Student: How does a binder grip a site where arginines and aspartates sit among nonpolar side chains? It has to cover greasy surface without stranding charges. Our target is the carboxypeptidase regulatory-like domain-containing protein from a Planctomycetaceae bacterium.

Its sequence is: MANSKTRYCSHTGLALAALAMLFAQGCHKSEVQLGAVQGEVTLDGQPLADATVRFIPTAGGRTAFGRTDTKGHYKMLYSASASGALVGSMRVEITTGDPDAPTPTEKVPAKYNVSSELTAEVGSKSNVLDFPLTSK

The starting minibinder, 66 residues long, is: MTVEEVKRIYKNPKAKEILREHFPGYPPGASYYISDEELMEYFEEFVEYLREKGYPEEAEELLSLQ

Tutor: Every effect here comes from comparing predicted interfaces, so both structures and outcomes are computed, not measured. Each candidate is made from the current lead and judged against it, beginning with the starting design.

Student: Tell me whether F46->A, in the binder's third helix, gains or loses affinity.

Tutor: Neither; predicted affinity is about unchanged. Both side chains only graze target A80, so the ring seems to add little there.

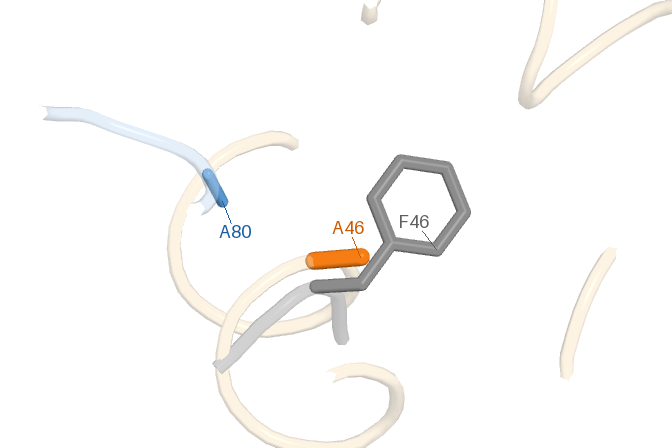
F46->A is shown beside target A80, with the old side chain gray, the new one orange and the target blue. The close-ups each come from a single predicted structure, whose polar contacts are dashed; the text goes by what most predictions agree on, which may be fewer bonds.

Student: Does E41->D, on the same helix, hold on as well as before?

Tutor: Yes, about as well in the prediction. The shorter acid gives up a salt bridge to target R62, while binder Y26 gains contact with target F65. That bridge looks dispensable.

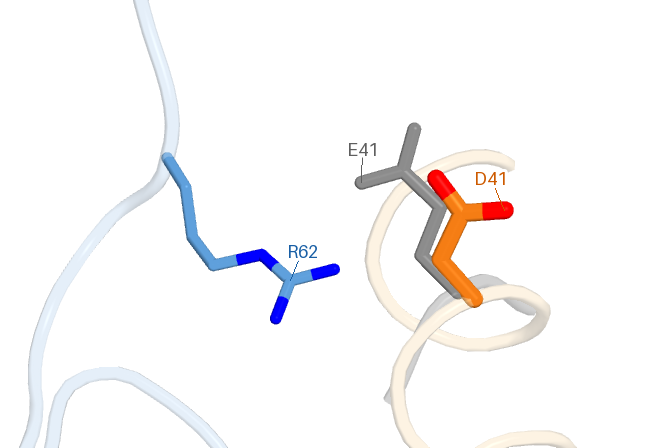
E41->D is shown with target R62.

Student: If we swap in E45->R, a turn further along, does the binder hold on any differently?

Tutor: Yes, it is predicted to lose hold. E45 forms a salt bridge with target R62, and arginine would put like charges together. Repulsion is plausible, though the candidate cannot be placed reliably.

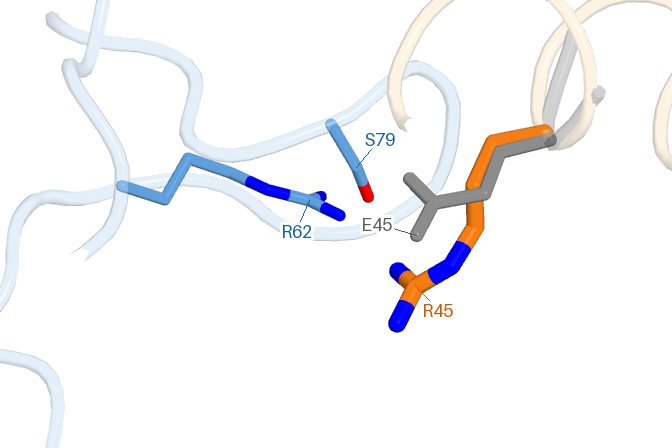
E45->R is laid onto the earlier design's pose, beside target R62 and S79.

Student: Does it bind better with E45->D?

Tutor: No, predicted binding is about the same. Aspartate is shorter but still pairs with target R62, suggesting that charge matters more than reach. The starting design remains the current lead.

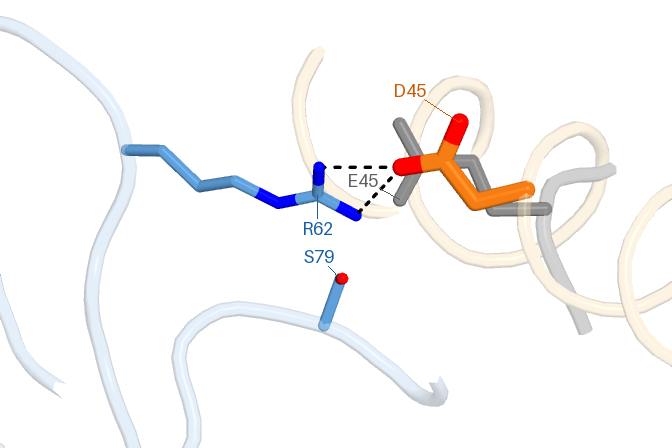
E45->D is shown with target R62 and S79.

Student: Is Y26->F, in the loop between the second and third helices, a stronger binder than the current lead?

Tutor: Yes, it is predicted to be stronger and becomes the current lead. Tyrosine only brushes target R67; phenylalanine rests against target F65 and makes a backbone hydrogen bond to R67. Removing the hydroxyl may let the ring settle onto nonpolar surface.

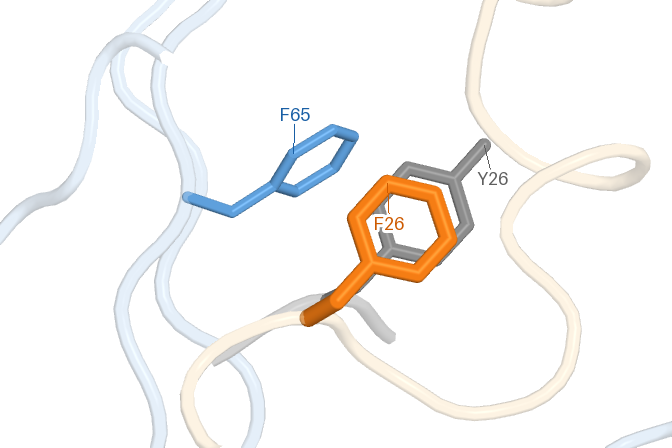
Y26->F is shown with target F65.

Student: Does E38->N, in the third helix, gain or lose affinity?

Tutor: Neither, by prediction. Glutamate's hydrogen bond to the target T63 backbone gives way to asparagine's contact with target R62. Binder F23 picks up target F65 while binder I34 leaves T63, so gains and losses may cancel.

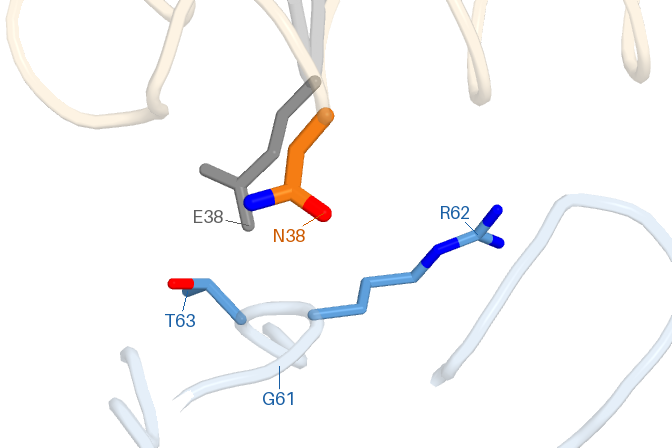
E38->N is shown with target G61, R62 and T63.

Student: Does K16->N, in the second helix, still hold on as well?

Tutor: No, it is expected to hold less well. Lysine bridges to target D98 and D100, whereas the short, neutral asparagine finds no lasting partner. A new contact between binder F46 and target A80 apparently cannot replace that charge pairing.

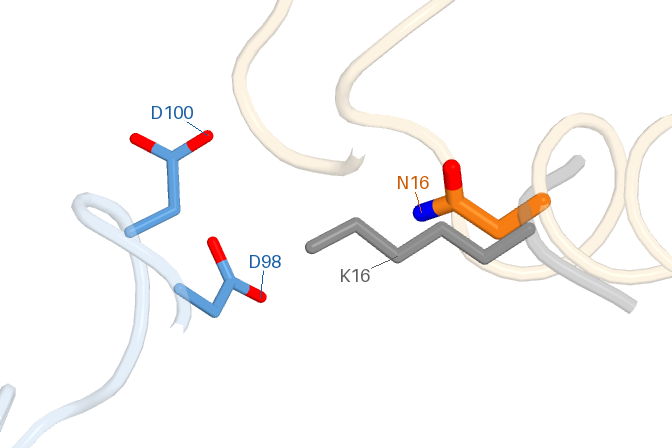
K16->N is shown with target D98 and D100.

Student: If we put Y32->H into the loop, does the hold change?

Tutor: Not really; the modelled hold is as before. Both rings lie against target P99. Histidine adds a hydrogen bond to target D100 without evident benefit, perhaps because water competes for such partners.

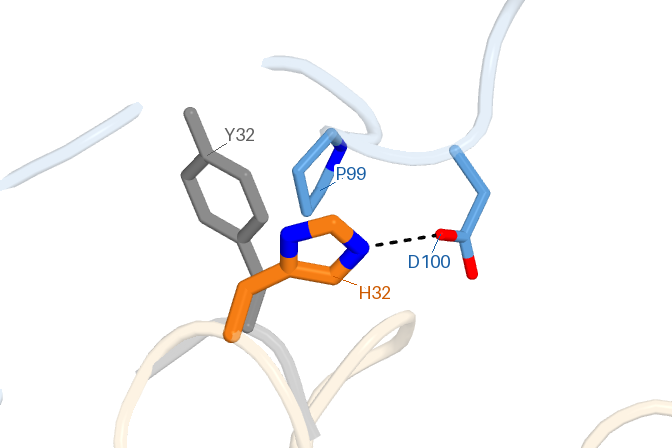
Y32->H is shown with target P99 and D100.

Student: Does the binder bind better with I34->P, late in that loop?

Tutor: Yes, predicted binding improves, and the mutation joins Y26->F in the current lead. Isoleucine touches target T63 and F65; proline keeps T63. Target L77 and S79 pass from binder F23 to F26, binder Y32 reaches target T52, and binder P28 leaves target D98. Proline restricts the backbone and may favor this rearranged loop.

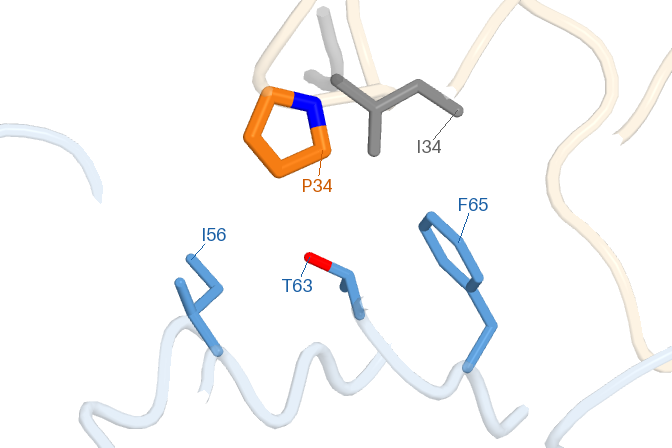
I34->P is shown with target I56, T63 and F65.

Student: Is F23->I, early in the loop, stronger than the current lead?

Tutor: No, it is predicted to be far weaker. Phenylalanine sits against target A80, which isoleucine scarcely reaches. That alone hardly explains so large a drop; the ring may also support the loop.

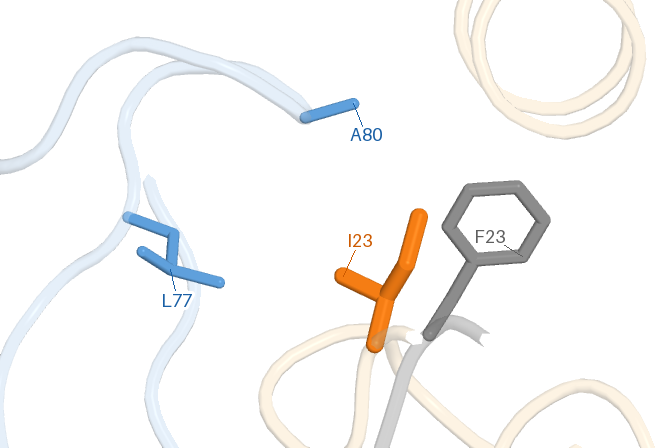
F23->I is shown with target L77 and A80.

Student: Tell me whether the loop mutation A30->N gains or loses affinity.

Tutor: It loses a great deal of predicted affinity. Alanine skims target D100, while asparagine skims target T95, G97 and P99, and the binder shifts. Target L77 and S79 revert from binder F26 to F23, and binder Y32 packs against target R54 instead of T52. There may be too little room for a larger, polar group.

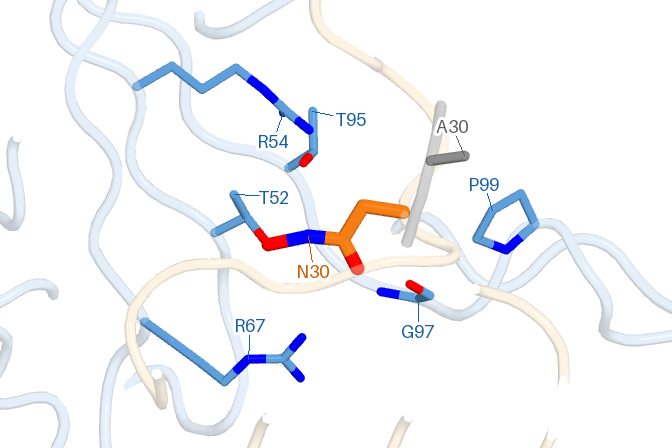
A30->N is shown with the old binder laid onto the new pose, near target T52, R54, R67, T95, G97 and P99.

Student: Does P24->F, also in the loop, hold on as well as before?

Tutor: No, its computed hold is much poorer. Proline's backbone hydrogen bond to target R67 disappears, and the new ring lies on target S79 and A80. Binder F26 loses target L77 and S79, and binder F46 loses A80, suggesting that the bulkier residue disturbs its neighbors.

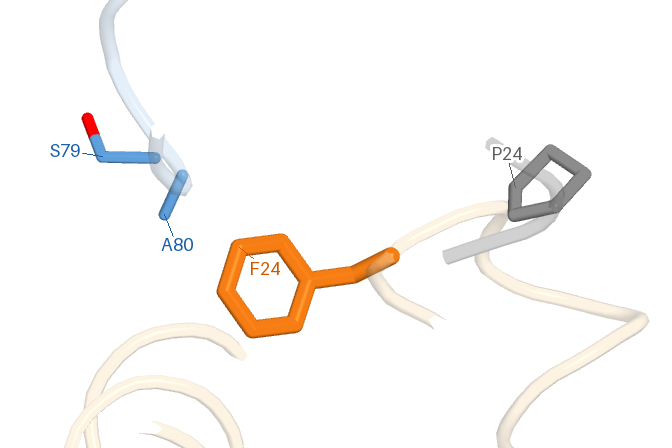
P24->F is shown with the old binder laid onto the new pose, near target S79 and A80.

Student: If we swap E45->T into the third helix, does it hold any differently?

Tutor: Yes, the predicted hold falls sharply, and no trustworthy placement emerges. Threonine cannot supply glutamate's salt bridge to target R62. With aspartate tolerated and arginine harmful, I infer that this position needs an acid.

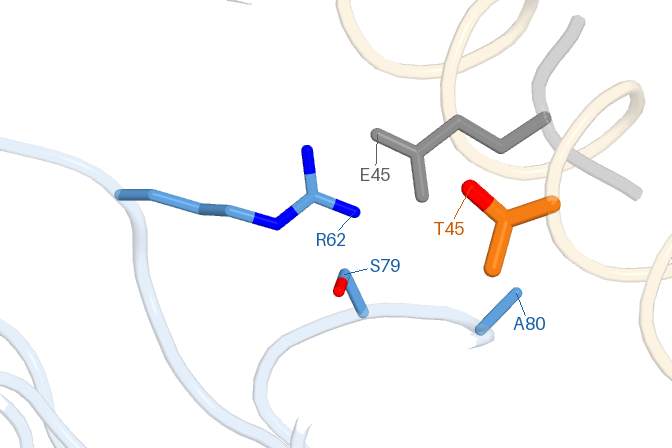
E45->T is shown with target R62, S79 and A80.

Student: Does it bind better with Y32->L in the loop?

Tutor: Yes, far better in the prediction, making this the current lead. Leucine keeps tyrosine's packing against target T95 and P99 and its backbone hydrogen bond to target R54. It drops the contact with target T52 and the hydrogen bond to the target G97 backbone, while binder P28 gains target R67 and D98. Since histidine brings no gain in an earlier lead, a compact, nonpolar side chain may be what lets the loop seat better.

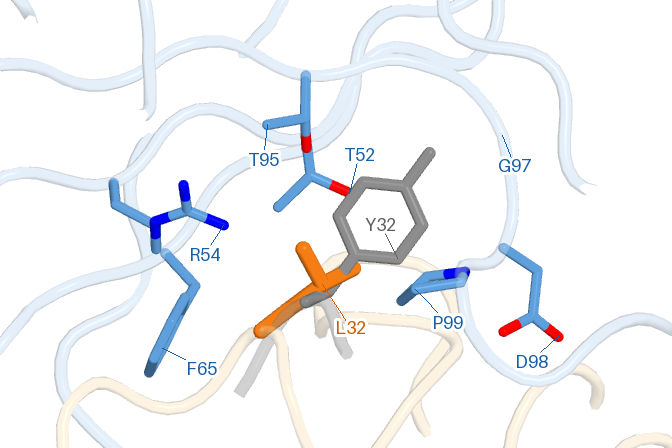
Y32->L is shown with target T52, R54, F65, T95, G97, D98 and P99.

Student: Is K11->R, in the first helix, stronger than the current lead?

Tutor: No, it is predicted to be equivalent. Lysine touches target D100 and arginine makes no consistent contact, so that touch seems to matter little.

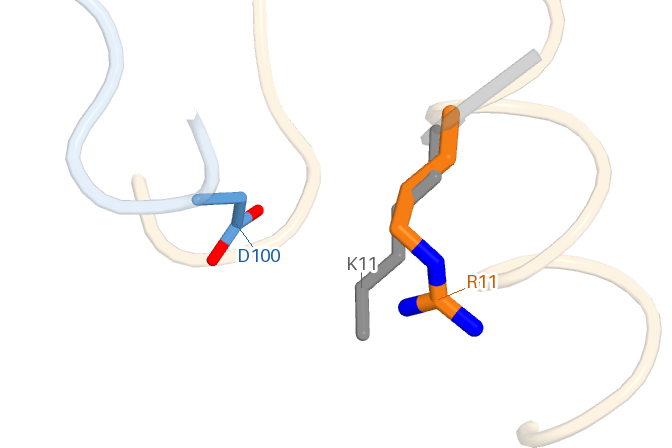
K11->R is shown with target D100.

Student: Back in the loop, does P24->Y gain or lose affinity?

Tutor: It loses predicted affinity heavily. Tyrosine leans on target R67, which proline now only grazes, and binder F23 gains target A80. But binder P27, L32 and P34 lose target T52, T95 and I56, respectively. Both aromatic replacements cost contacts elsewhere, so proline probably maintains the loop's shape.

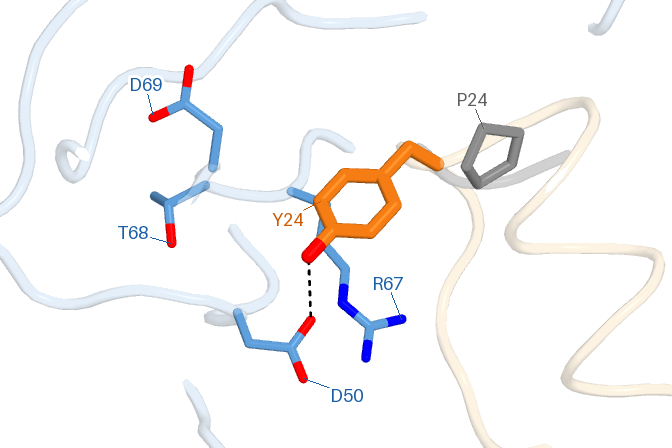
P24->Y is shown with target D50, R67, T68 and D69.

Student: Does Y49->L, in the third helix, still hold on as well?

Tutor: No, less well, as modelled. Either residue meets target A80; binder Y42 gains target S79 and binder K11 loses target D100. These contacts do not clearly explain the decline.

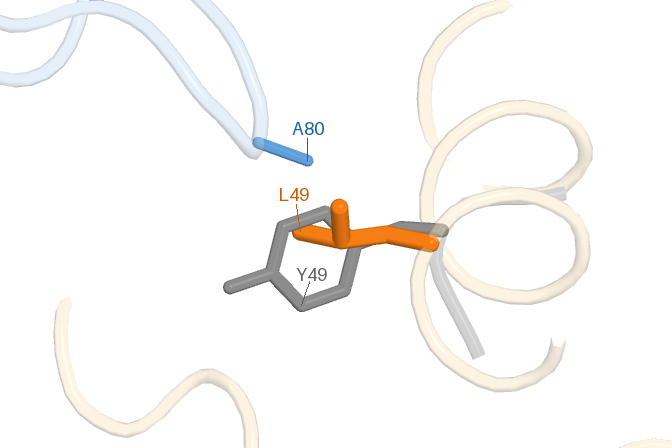
Y49->L is shown with target A80.

Student: If we swap Y33->M into the loop, is the hold any different?

Tutor: Yes, it is predicted to be much weaker. Methionine touches target F65 as tyrosine does, yet binder F26 loses F65. Binder P34 and K11 also lose target I56 and D100, respectively, though binder F23 gains target A80. The rigid ring may organize neighboring residues in a way a flexible chain cannot.

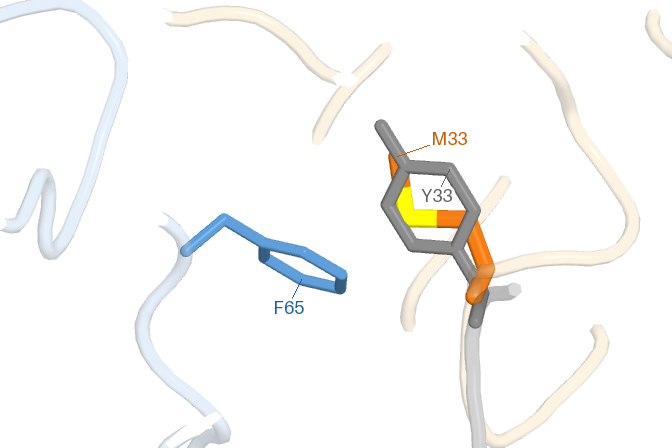
Y33->M is shown with target F65.

Student: Does it bind better with F46->L in the third helix?

Tutor: No, expected binding is about the same. Leucine loosens phenylalanine's contact with target A80, while binder K16 gains contact with target D100. As with alanine, the ring appears optional.

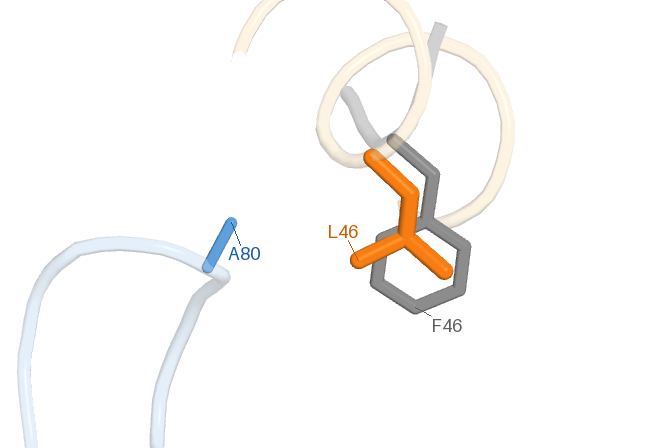
F46->L is shown with target A80.

Student: Which design comes out best overall?

Tutor: The one carrying Y26->F/Y32->L/I34->P. It is predicted to bind far better than the start, with a confidently modelled interface.

Its sequence is: MTVEEVKRIYKNPKAKEILREHFPGFPPGASLYPSDEELMEYFEEFVEYLREKGYPEEAEELLSLQ

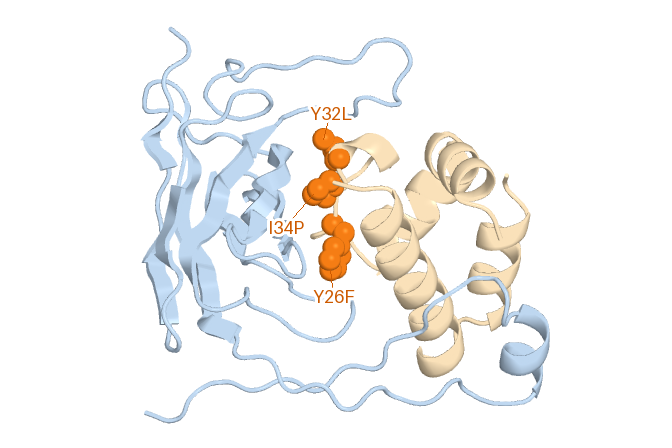
The final complex is shown with the target pale blue, the binder pale orange and the side chains of Y26->F/Y32->L/I34->P as orange spheres.

Student: So what does this target want from a binder?

Tutor: The predictions favor a well-shaped, largely nonpolar loop. Binder F26 lays a hydroxyl-free ring across target F65, L77, S79 and A80; L32 fits a compact aliphatic chain against target T95 and P99; and P34 covers target I56, T63 and F65. Backbone hydrogen bonds tie this loop to target R54 and R67.

Around it, they favor an acid at binder position 45 facing target R62, and a positive lysine at binder position 16 facing target D98. Binder E38 and Y42 hydrogen-bond to the target T63 backbone, though E38 can give way to asparagine and Y42 is untested. Binder positions 11, 41 and 46 tolerate the mutations tried.

They disfavor removing the charges at binder positions 16 and 45, putting aromatics in place of P24, enlarging A30 to asparagine, or trading the rings of F23, Y33 and Y49 for the nonaromatic chains tried, even where the direct contact survives.